# Substitutions in a nanobody against a fungal acyl-CoA N-acyltransferase

An arginine on a helix of the target, an acyl-CoA N-acyltransferase from Sordariomycetes, meets the starting nanobody through packing, hydrogen bonds and a salt bridge. All structures and binding outcomes here are computed, and none comes from a measurement.

Target sequence: MITDGLATAFQSKRLTFRALEDNEADRDFLFTQIENDPVSTALANPAMVVPRSSKSAQALVSELAKSTLAVIVCLTPEAAAPRDVPPQGTALPSMPAPPTPPPSTPTPTSALTPIGFMFLGWGGTPPDRAQHRCTELGLQLVAAFQGQGYGAEAVDWGVDWAFRFGGLHRVTIKTVGYNARAQHLYARLGFVEEGRSREAHWHDRKWYDVVSYGMLEGEWAKLRGLEE

Starting nanobody: EVQLLESGGGEVQPGGSLRLSCAASGFSISGVAISWYRQAPGKQREWVSVIDRGGTTWYAESVKGRFTISRDNAKNTLYLQMSSLRAEDTAVYYCTSLLSTGKKRPGLEEYWGQGTLVTVKP

The two are predicted to dock like this:
């Protein structure tokens, strides 16, 4: 059936991806936890590190609304609930939690814990360039939710969406040369480095390269065992 | 069945060297990204190094210049050559990869080895 797996199309193991809404709750989340976190901004955003006004969140929502895809990245209630974590003295490595079963109906927005946002095609694709079927993916997570594998899980979902439903041929992503975690993440997910823009990012009196990565649909299909 | 098996850990003096191995089975390490992580007592697991699908290597800042990641595709084995070891390098070291398993849900799944302990005496 073409409907196989569609009941969970907007979920991953621990995350739910819901539409960005132009409402007070989403603007407040973006304003307080994303745009006014200088650490997260320096890692995820080419913008100047500056205290942001609430107008900035409104402008951000407006630009995201134009994107090919714009989602709030949320923990499911199951993933946000307290878990039996191995005691600190355990000899075994910390393992990912088992997958939570997807809900049979969409979880109400008020039950979801927002942890970040993700987009494909910031500000939209010009119609006269749509034939290239290429977009850039961007992701920013609240600092408290970084380093726990959520970034990899979100980007993996976004790439799957791009090739399964977005009709894209190519997905790109960029990061700054000082962001070793992002560089590692993209390599781990199967992105290929495509180039460096030398000294394209200035931060705190130093110049850094911007590193560009890409993934083609055919490469994604091979990684998923879907070739033939 | 996918398996990752680390070996080569042990005790060393500061400034010493060790070579860790990760034998992979159930998949080919050529054409995938494969990584080393470590976890020190009482700390969160942290990334150490990765070799990507194209063979490009990346290192955490704390180990750059001292550690070298490599793989031998014929032996299906990942290596981590560690030199100039310091007390803060004491940790359990894991190899890991993201791989597709089954087709019931889209995406990649994390696979981890059981780890090998490296102890650098103060």
């Amino acid at each position: 059936m073409i409907t196989d797996g569609l009941a969970t199309a907007f979920q991953s193991k621990r995350l739910t991806f819901r539409a960005l809404e132009d409402n007070e709750a989403d603007r407040d989340f973006l304003f307080t936890q994303i745009e006014n976190d200088p650490v997260s901004t320096a890692l995820a955003n080419p913008a100047m590190v500056v205290p942001r006004s609430s107008k900035s969140a409104q402008a951000l929502v407006s630009e995201l609304a134009k994107s090919t895809l714009a989602v709030i990245v949320c923990l499911t209630p199951e993933a946000a609930a307290p878990r039996d974590v191995p005691p600190q003295g355990t000899a075994l490595p910390s393992m990912p939690a088992p997958p939570t079963p997807p809900p049979s109906t969409p979880t109400p927005t008020s039950a979801l814990t927002p942890i970040g946002f993700m987009f494909l095609g910031w500000g939209g694709t010009p119609p006269d360039r749509a034939q290239h079927r290429c977009t850039e993916l961007g992701l920013q997570l609240v600092a408290a939710f970084q380093g726990q594998g959520y970034g990899a899980e979100a980007v993996d979902w976004g790439v799957d969406w791009a090739f399964r439903f977005g009709g894209l041929h190519r997905v790109t992503i960029k990061t700054v040369g000082y962001n070793a975690r992002a560089q590692h993440l993209y390599a781990r997910l199967g992105f290929v480095e495509e180039g460096r823009s030398r000294e394209a990012h200035w931060h705190d009196r130093k110049w850094y390269d911007v590193v560009s990565y890409g993934m083609l649909e055919g490469e994604w299909a091979k990684l998923r065992g879907l070739e033939e | 069945e996918v398996q990752l098996l680390e070996s080569g850990g042990g005790e060393v003096q500061p400034g010493g060297s060790l070579r860790l191995s990760c034998a992979a089975s159930g998949f080919s390490i050529s054409g995938v990204a494969i990584s080393w992580y470590r976890q020190a007592p009482g700390k969160q697991r942290e990334w150490v190094s990765v070799i990507d699908r194209g063979g490009t290597t990346w290192y955490a800042e704390s180990v750059k210049g001292r550690f070298t990641i490599s793989r031998d595709n014929a032996k299906n084995t990942l290596y981590l050559q560690m030199s100039s070891l310091r007390a803060e390098d004491t940790a359990v070291y894991y190899c890991t990869s993201l791989l597709s398993t089954g087709k019931k849900r889209p995406g990649l799944e994390e696979y981890w080895g059981q780890g090998t302990l490296v102890t650098v005496k103060p």

Numbering is sequential along each chain and follows no antibody scheme. The arginine is target R188, and residues not marked as the target's belong to the binder. Each trial is compared with the reference, the best design up to that point.

## Trial 1: K104→D

K104→D leaves predicted affinity about the same. Neither side chain at this CDR3 position keeps a contact with the target, which probably explains why reversing the charge matters so little. The starting design remains the reference.

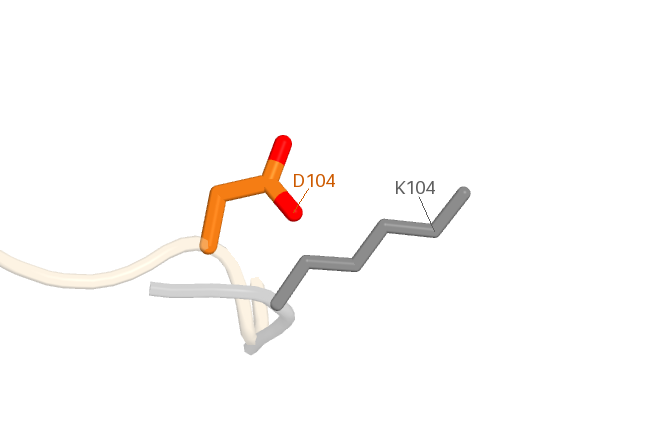
K104→D, with the old side chain gray and the new one orange; target residues, blue in other close-ups, are too distant to appear. Throughout, dashed lines are the polar contacts of just the one model drawn; the discussion ignores those that don't recur across predictions.

## Trial 2: L98→Y

L98→Y is computed to be unfavorable and is dropped. The CDR3 leucine rests against target R188 and L189, whereas the tyrosine cannot be placed reliably. A bulky ring may fit poorly against this helix, though the uncertain structure makes that explanation tentative.

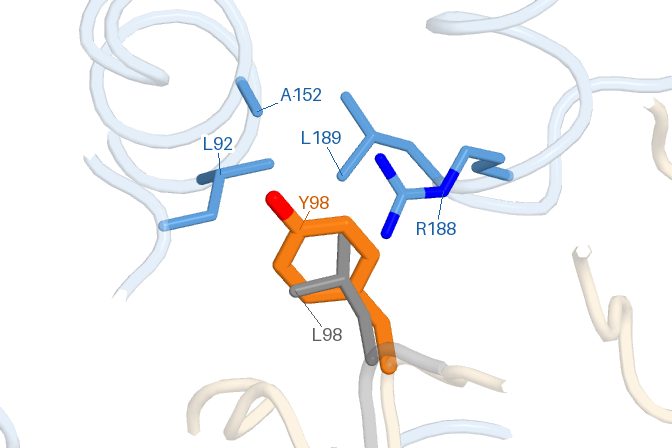
L98→Y with target A152, R188 and L189.

## Trial 3: K103→T

K103→T is predicted to be harmless but brings no gain, so the reference stands. Neither residue engages the target consistently. Further along CDR3, P106 loses its packing against target D160 and R164, apparently at little cost.

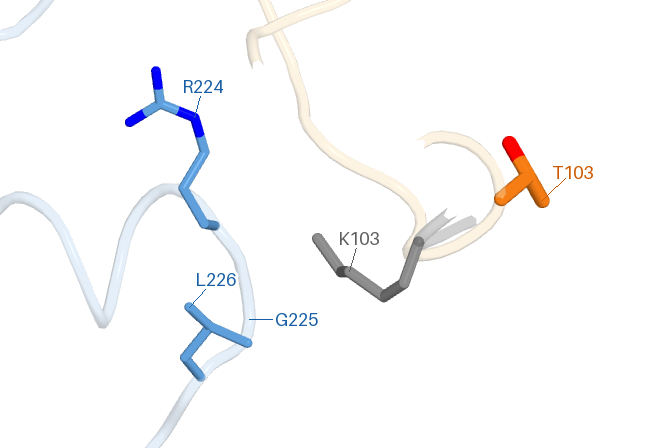
K103→T with target R224, G225 and L226.

## Trial 4: W58→Y

Predicted affinity is higher with W58→Y, which enters the reference. The CDR2 tryptophan lies against target Q183 and E193. Tyrosine keeps the contact with target Q183, adds packing against target A187, and hydrogen-bonds to target E193 and Y213. A smaller ring tipped with a hydroxyl plausibly suits this partly polar patch better.

Elsewhere, R105 gains a hydrogen bond to the backbone of target Q11, while Y37 loses its bond to target H184 and P106 leaves target R164.

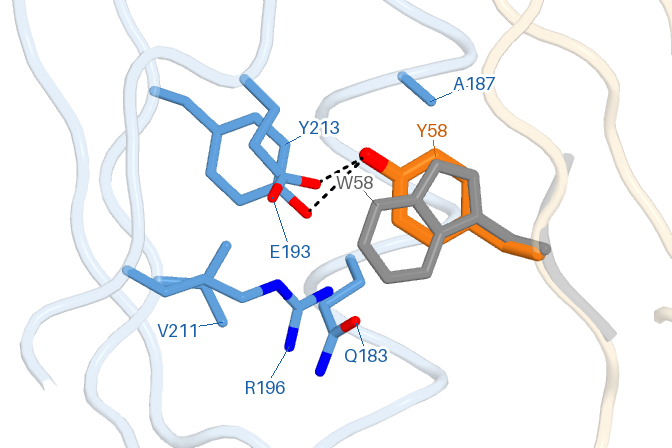
W58→Y with target Q183, A187, E193 and Y213.

## Trial 5: A33→G

A33→G is predicted to be helpful and is carried forward. The CDR1 alanine presses against target R188, while glycine only grazes target A187 and R188. In CDR2, D52 gains a hydrogen bond to the backbone of target E193 and R53 meets target V192, although R105 in CDR3 gives up its bonds to target T8 and Q11. Removing the methyl group may let CDR1 and CDR2 settle more comfortably against the helix and the adjoining strand.

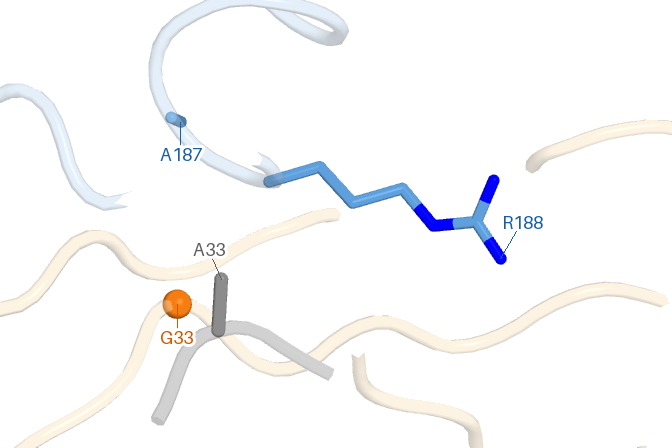
A33→G with target A187 and R188.

## Trial 6: K104→R

K104→R is computed to be neutral and is not kept. Like lysine and aspartate, arginine finds no lasting partner on the target, suggesting that this side chain contributes little whatever its charge.

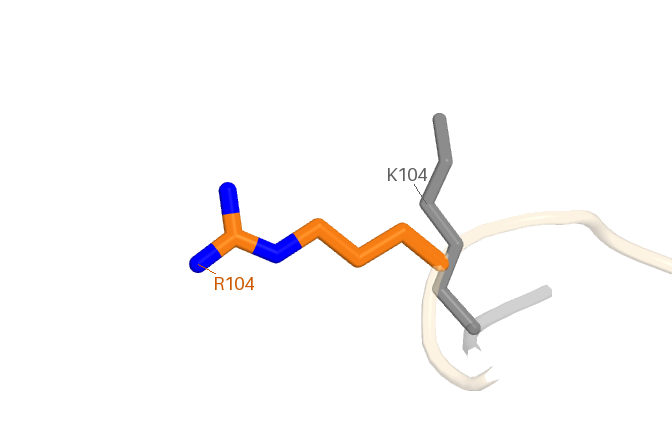
K104→R, with no target residue near enough to be drawn.

## Trial 7: V32→I and S100→D

With V32→I and S100→D together, predicted affinity is far lower, and both are discarded. In CDR1, valine and isoleucine alike only brush target L223. In CDR3, aspartate still lies against target R224 but lacks the serine's hydrogen bond to that residue's backbone.

The binder also shifts, breaking the bonds from D52 and R53 to the backbone of target E193 and G190, and separating L108 from target R224. Unlike serine, a charged aspartate side chain cannot donate a hydrogen bond, which could contribute, but neither substitution is tested alone.

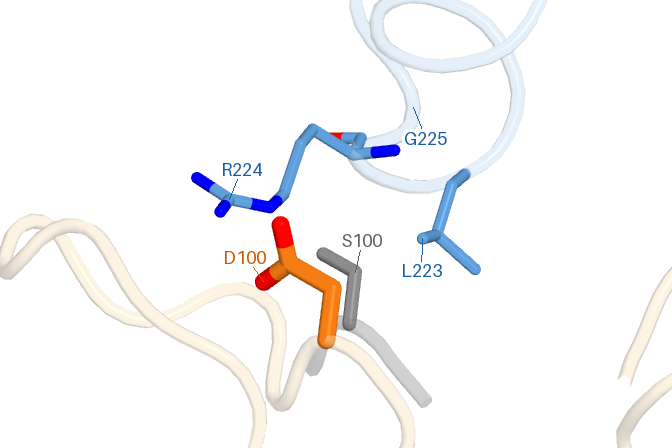
S100→D with target L223, R224 and G225.

## Trial 8: L108→Y

L108→Y makes no appreciable difference to predicted affinity, and leucine stays. This CDR3 leucine contacts target D156 and R224, and its backbone hydrogen-bonds to the aspartate. Tyrosine instead lies against target A152 and D156 without that bond.

The loop may compensate: the G102 backbone bonds to target R224, K103 reaches target L226, and S100 moves its bond from the backbone of target R224 to the side chain. Framework W47 loses contact with target A180.

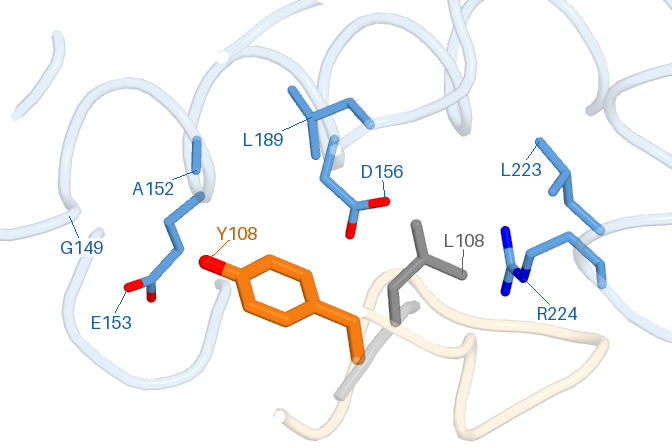
L108→Y with target A152, D156 and R224.

## Trial 9: G107→V

G107→V is predicted to be harmless, and the reference is unchanged. The CDR3 glycine skims target D156 and R224, and valine skims only the former. Neighboring P106 gains packing against target R224 and L226, with no net benefit.

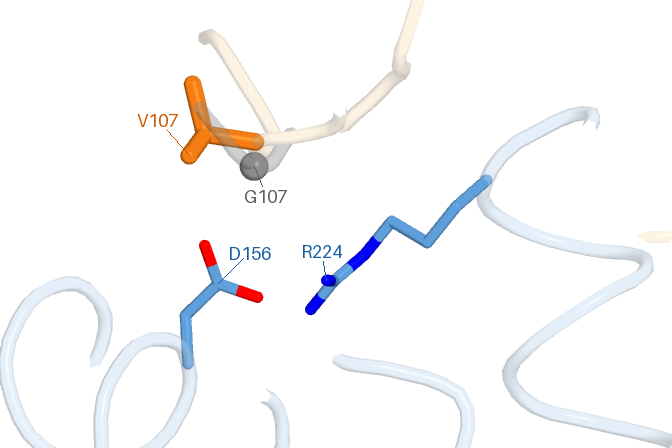
G107→V with target D156 and R224.

## Trial 10: G31→I

G31→I is computed to be favorable and joins the reference. Glycine scarcely reaches target L223, whereas isoleucine extends from CDR1 to target K222. Its branched hydrocarbon may gain by covering the nonpolar stem of that lysine.

S100 also forms a backbone-to-backbone hydrogen bond with target L223. R53 trades its salt bridge with target E219 for a bond to that residue's backbone and loses its bond to target G190, while W47 parts from target A180.

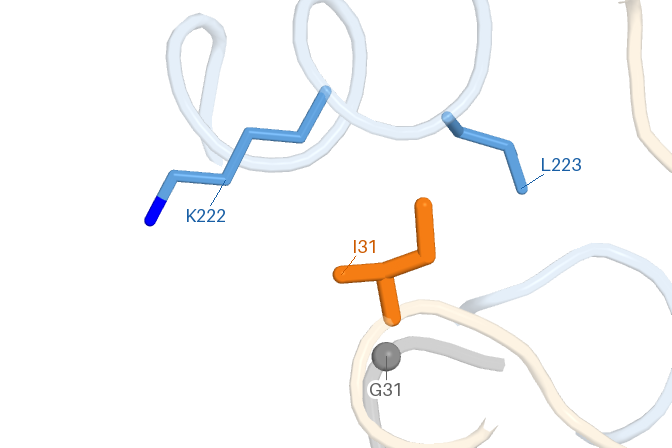
G31→I with target K222 and L223.

## Trial 11: D52→N and G107→V

The pair D52→N and G107→V is predicted to be harmful and is not retained. Asparagine preserves the packing against target A187 but not the aspartate's hydrogen bond to the backbone of target E193. V107 again has only glancing contact with target D156, to which L108 loses its backbone bond.

G107→V alone is neutral on the previous reference, so suspicion falls on D52→N or on the combination.

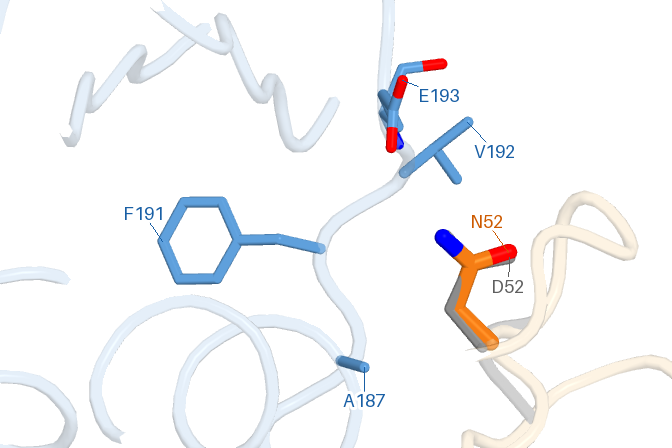
D52→N with target A187, F191, V192 and E193.

## Trial 12: L98→R and K103→G

Combining L98→R with K103→G is computed to be strongly unfavorable, and the reference holds. Arginine forms a salt bridge with target D156 and still meets target L189, but gives up the leucine's packing against target R188. Glycine removes the faint contacts of K103 with target R224, G225 and L226.

T96 loses its hydrogen bond to target R188, and L108 its bond to target D156. R53 returns to a salt bridge with target E219, and S100 regains its bond to the backbone of target R224. A long, positive side chain beside target R188 may crowd or repel it, although the paired substitution prevents a firm assignment.

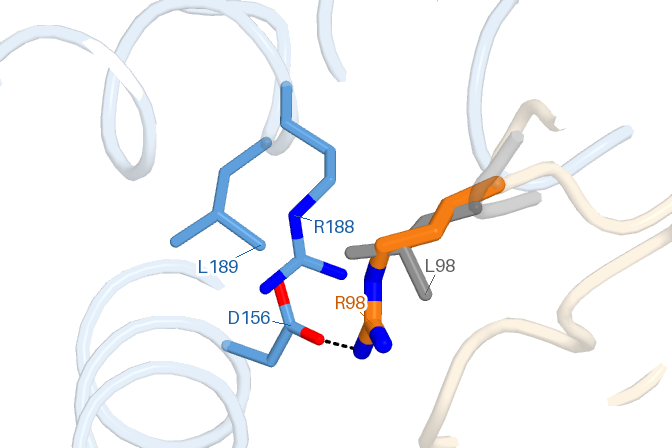
L98→R with target D156, R188 and L189.

## Trial 13: S97→K

Predicted affinity is lower with S97→K, so serine stays. Both residues make only marginal contact with target R188, and the effect may be an indirect disturbance of CDR3. S100 loses its backbone bond with target L223, while L108 loses its bond to target D156 and exchanges packing against target L223 for target A152.

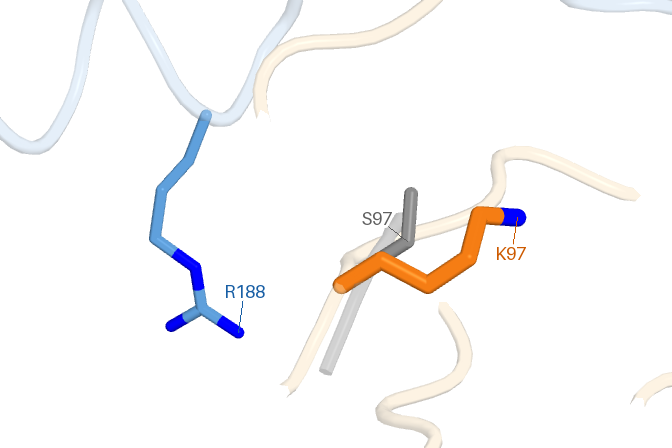
S97→K with target R188.

## Trial 14: D52→G and E109→K

D52→G with E109→K is predicted to be helpful, and both are kept. Glycine lacks the aspartate's bond to target E193 and has little contact with target A187. Position 109 in CDR3 has no stable target contact before or after.

G33 gains a backbone-to-backbone hydrogen bond with target A187, S35 bonds to target H184, and I31 meets target L223. Meanwhile, L98 loses its packing against target R188 and L189, and S100 its backbone bond with target L223. Removing the side chain at 52 may let CDR1 approach the helix, as asparagine would not, but neither substitution can be credited alone.

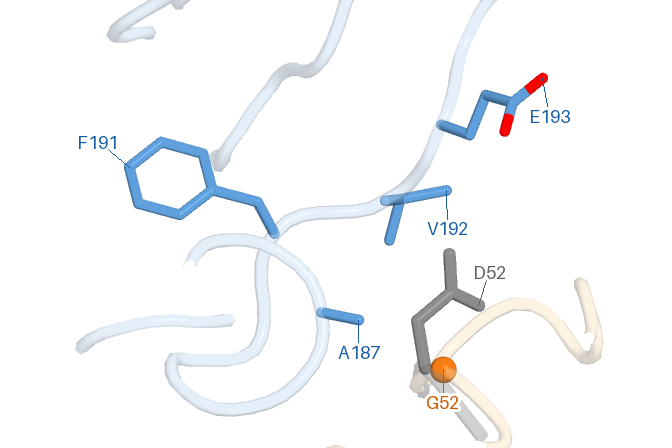
D52→G with target A187, F191, V192 and E193.

## The design with G31→I, A33→G, D52→G, W58→Y and E109→K

The design from trial 14 ranks best in the series. Its predicted affinity is far higher than that of the start, and its interface is modelled with confidence.

Final nanobody: EVQLLESGGGEVQPGGSLRLSCAASGFSISIVGISWYRQAPGKQREWVSVIGRGGTTYYAESVKGRFTISRDNAKNTLYLQMSSLRAEDTAVYYCTSLLSTGKKRPGLKEYWGQGTLVTVKP

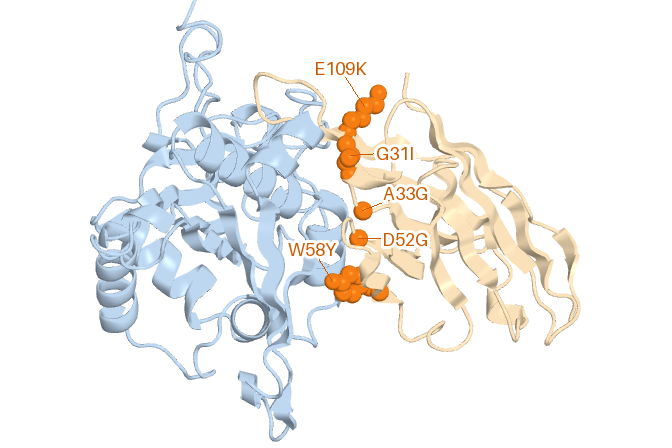
The final complex, with the target pale blue, the binder pale orange and side chains that differ from the start as orange spheres.

## What this target wants from a binder

The predictions favor a close fit to the target helix bearing H184, A187 and R188. Binder Y37, W47 and V50 supply aromatic and aliphatic packing around target H184, while the hydroxyl of T96 and the negative charge of E110 engage target R188. Glycine is favored at 33, and also at 52 when accompanied by K109.

On the flanks, the models prefer tyrosine at 58, hydrogen-bonding to target E193 and Y213, and a hydrophobic side chain at 31 beside target K222 and L223. R53 lies against target V192 and E219, and CDR3 meets target D156 and R224 through packing and its own backbone.

The predictions argue against large side chains at 97 and 98, even one that adds a salt bridge, and against the pairs V32→I with S100→D and D52→N with G107→V. The single substitutions tried at 103, 104, 107 and 108 are tolerated but offer no predicted gain.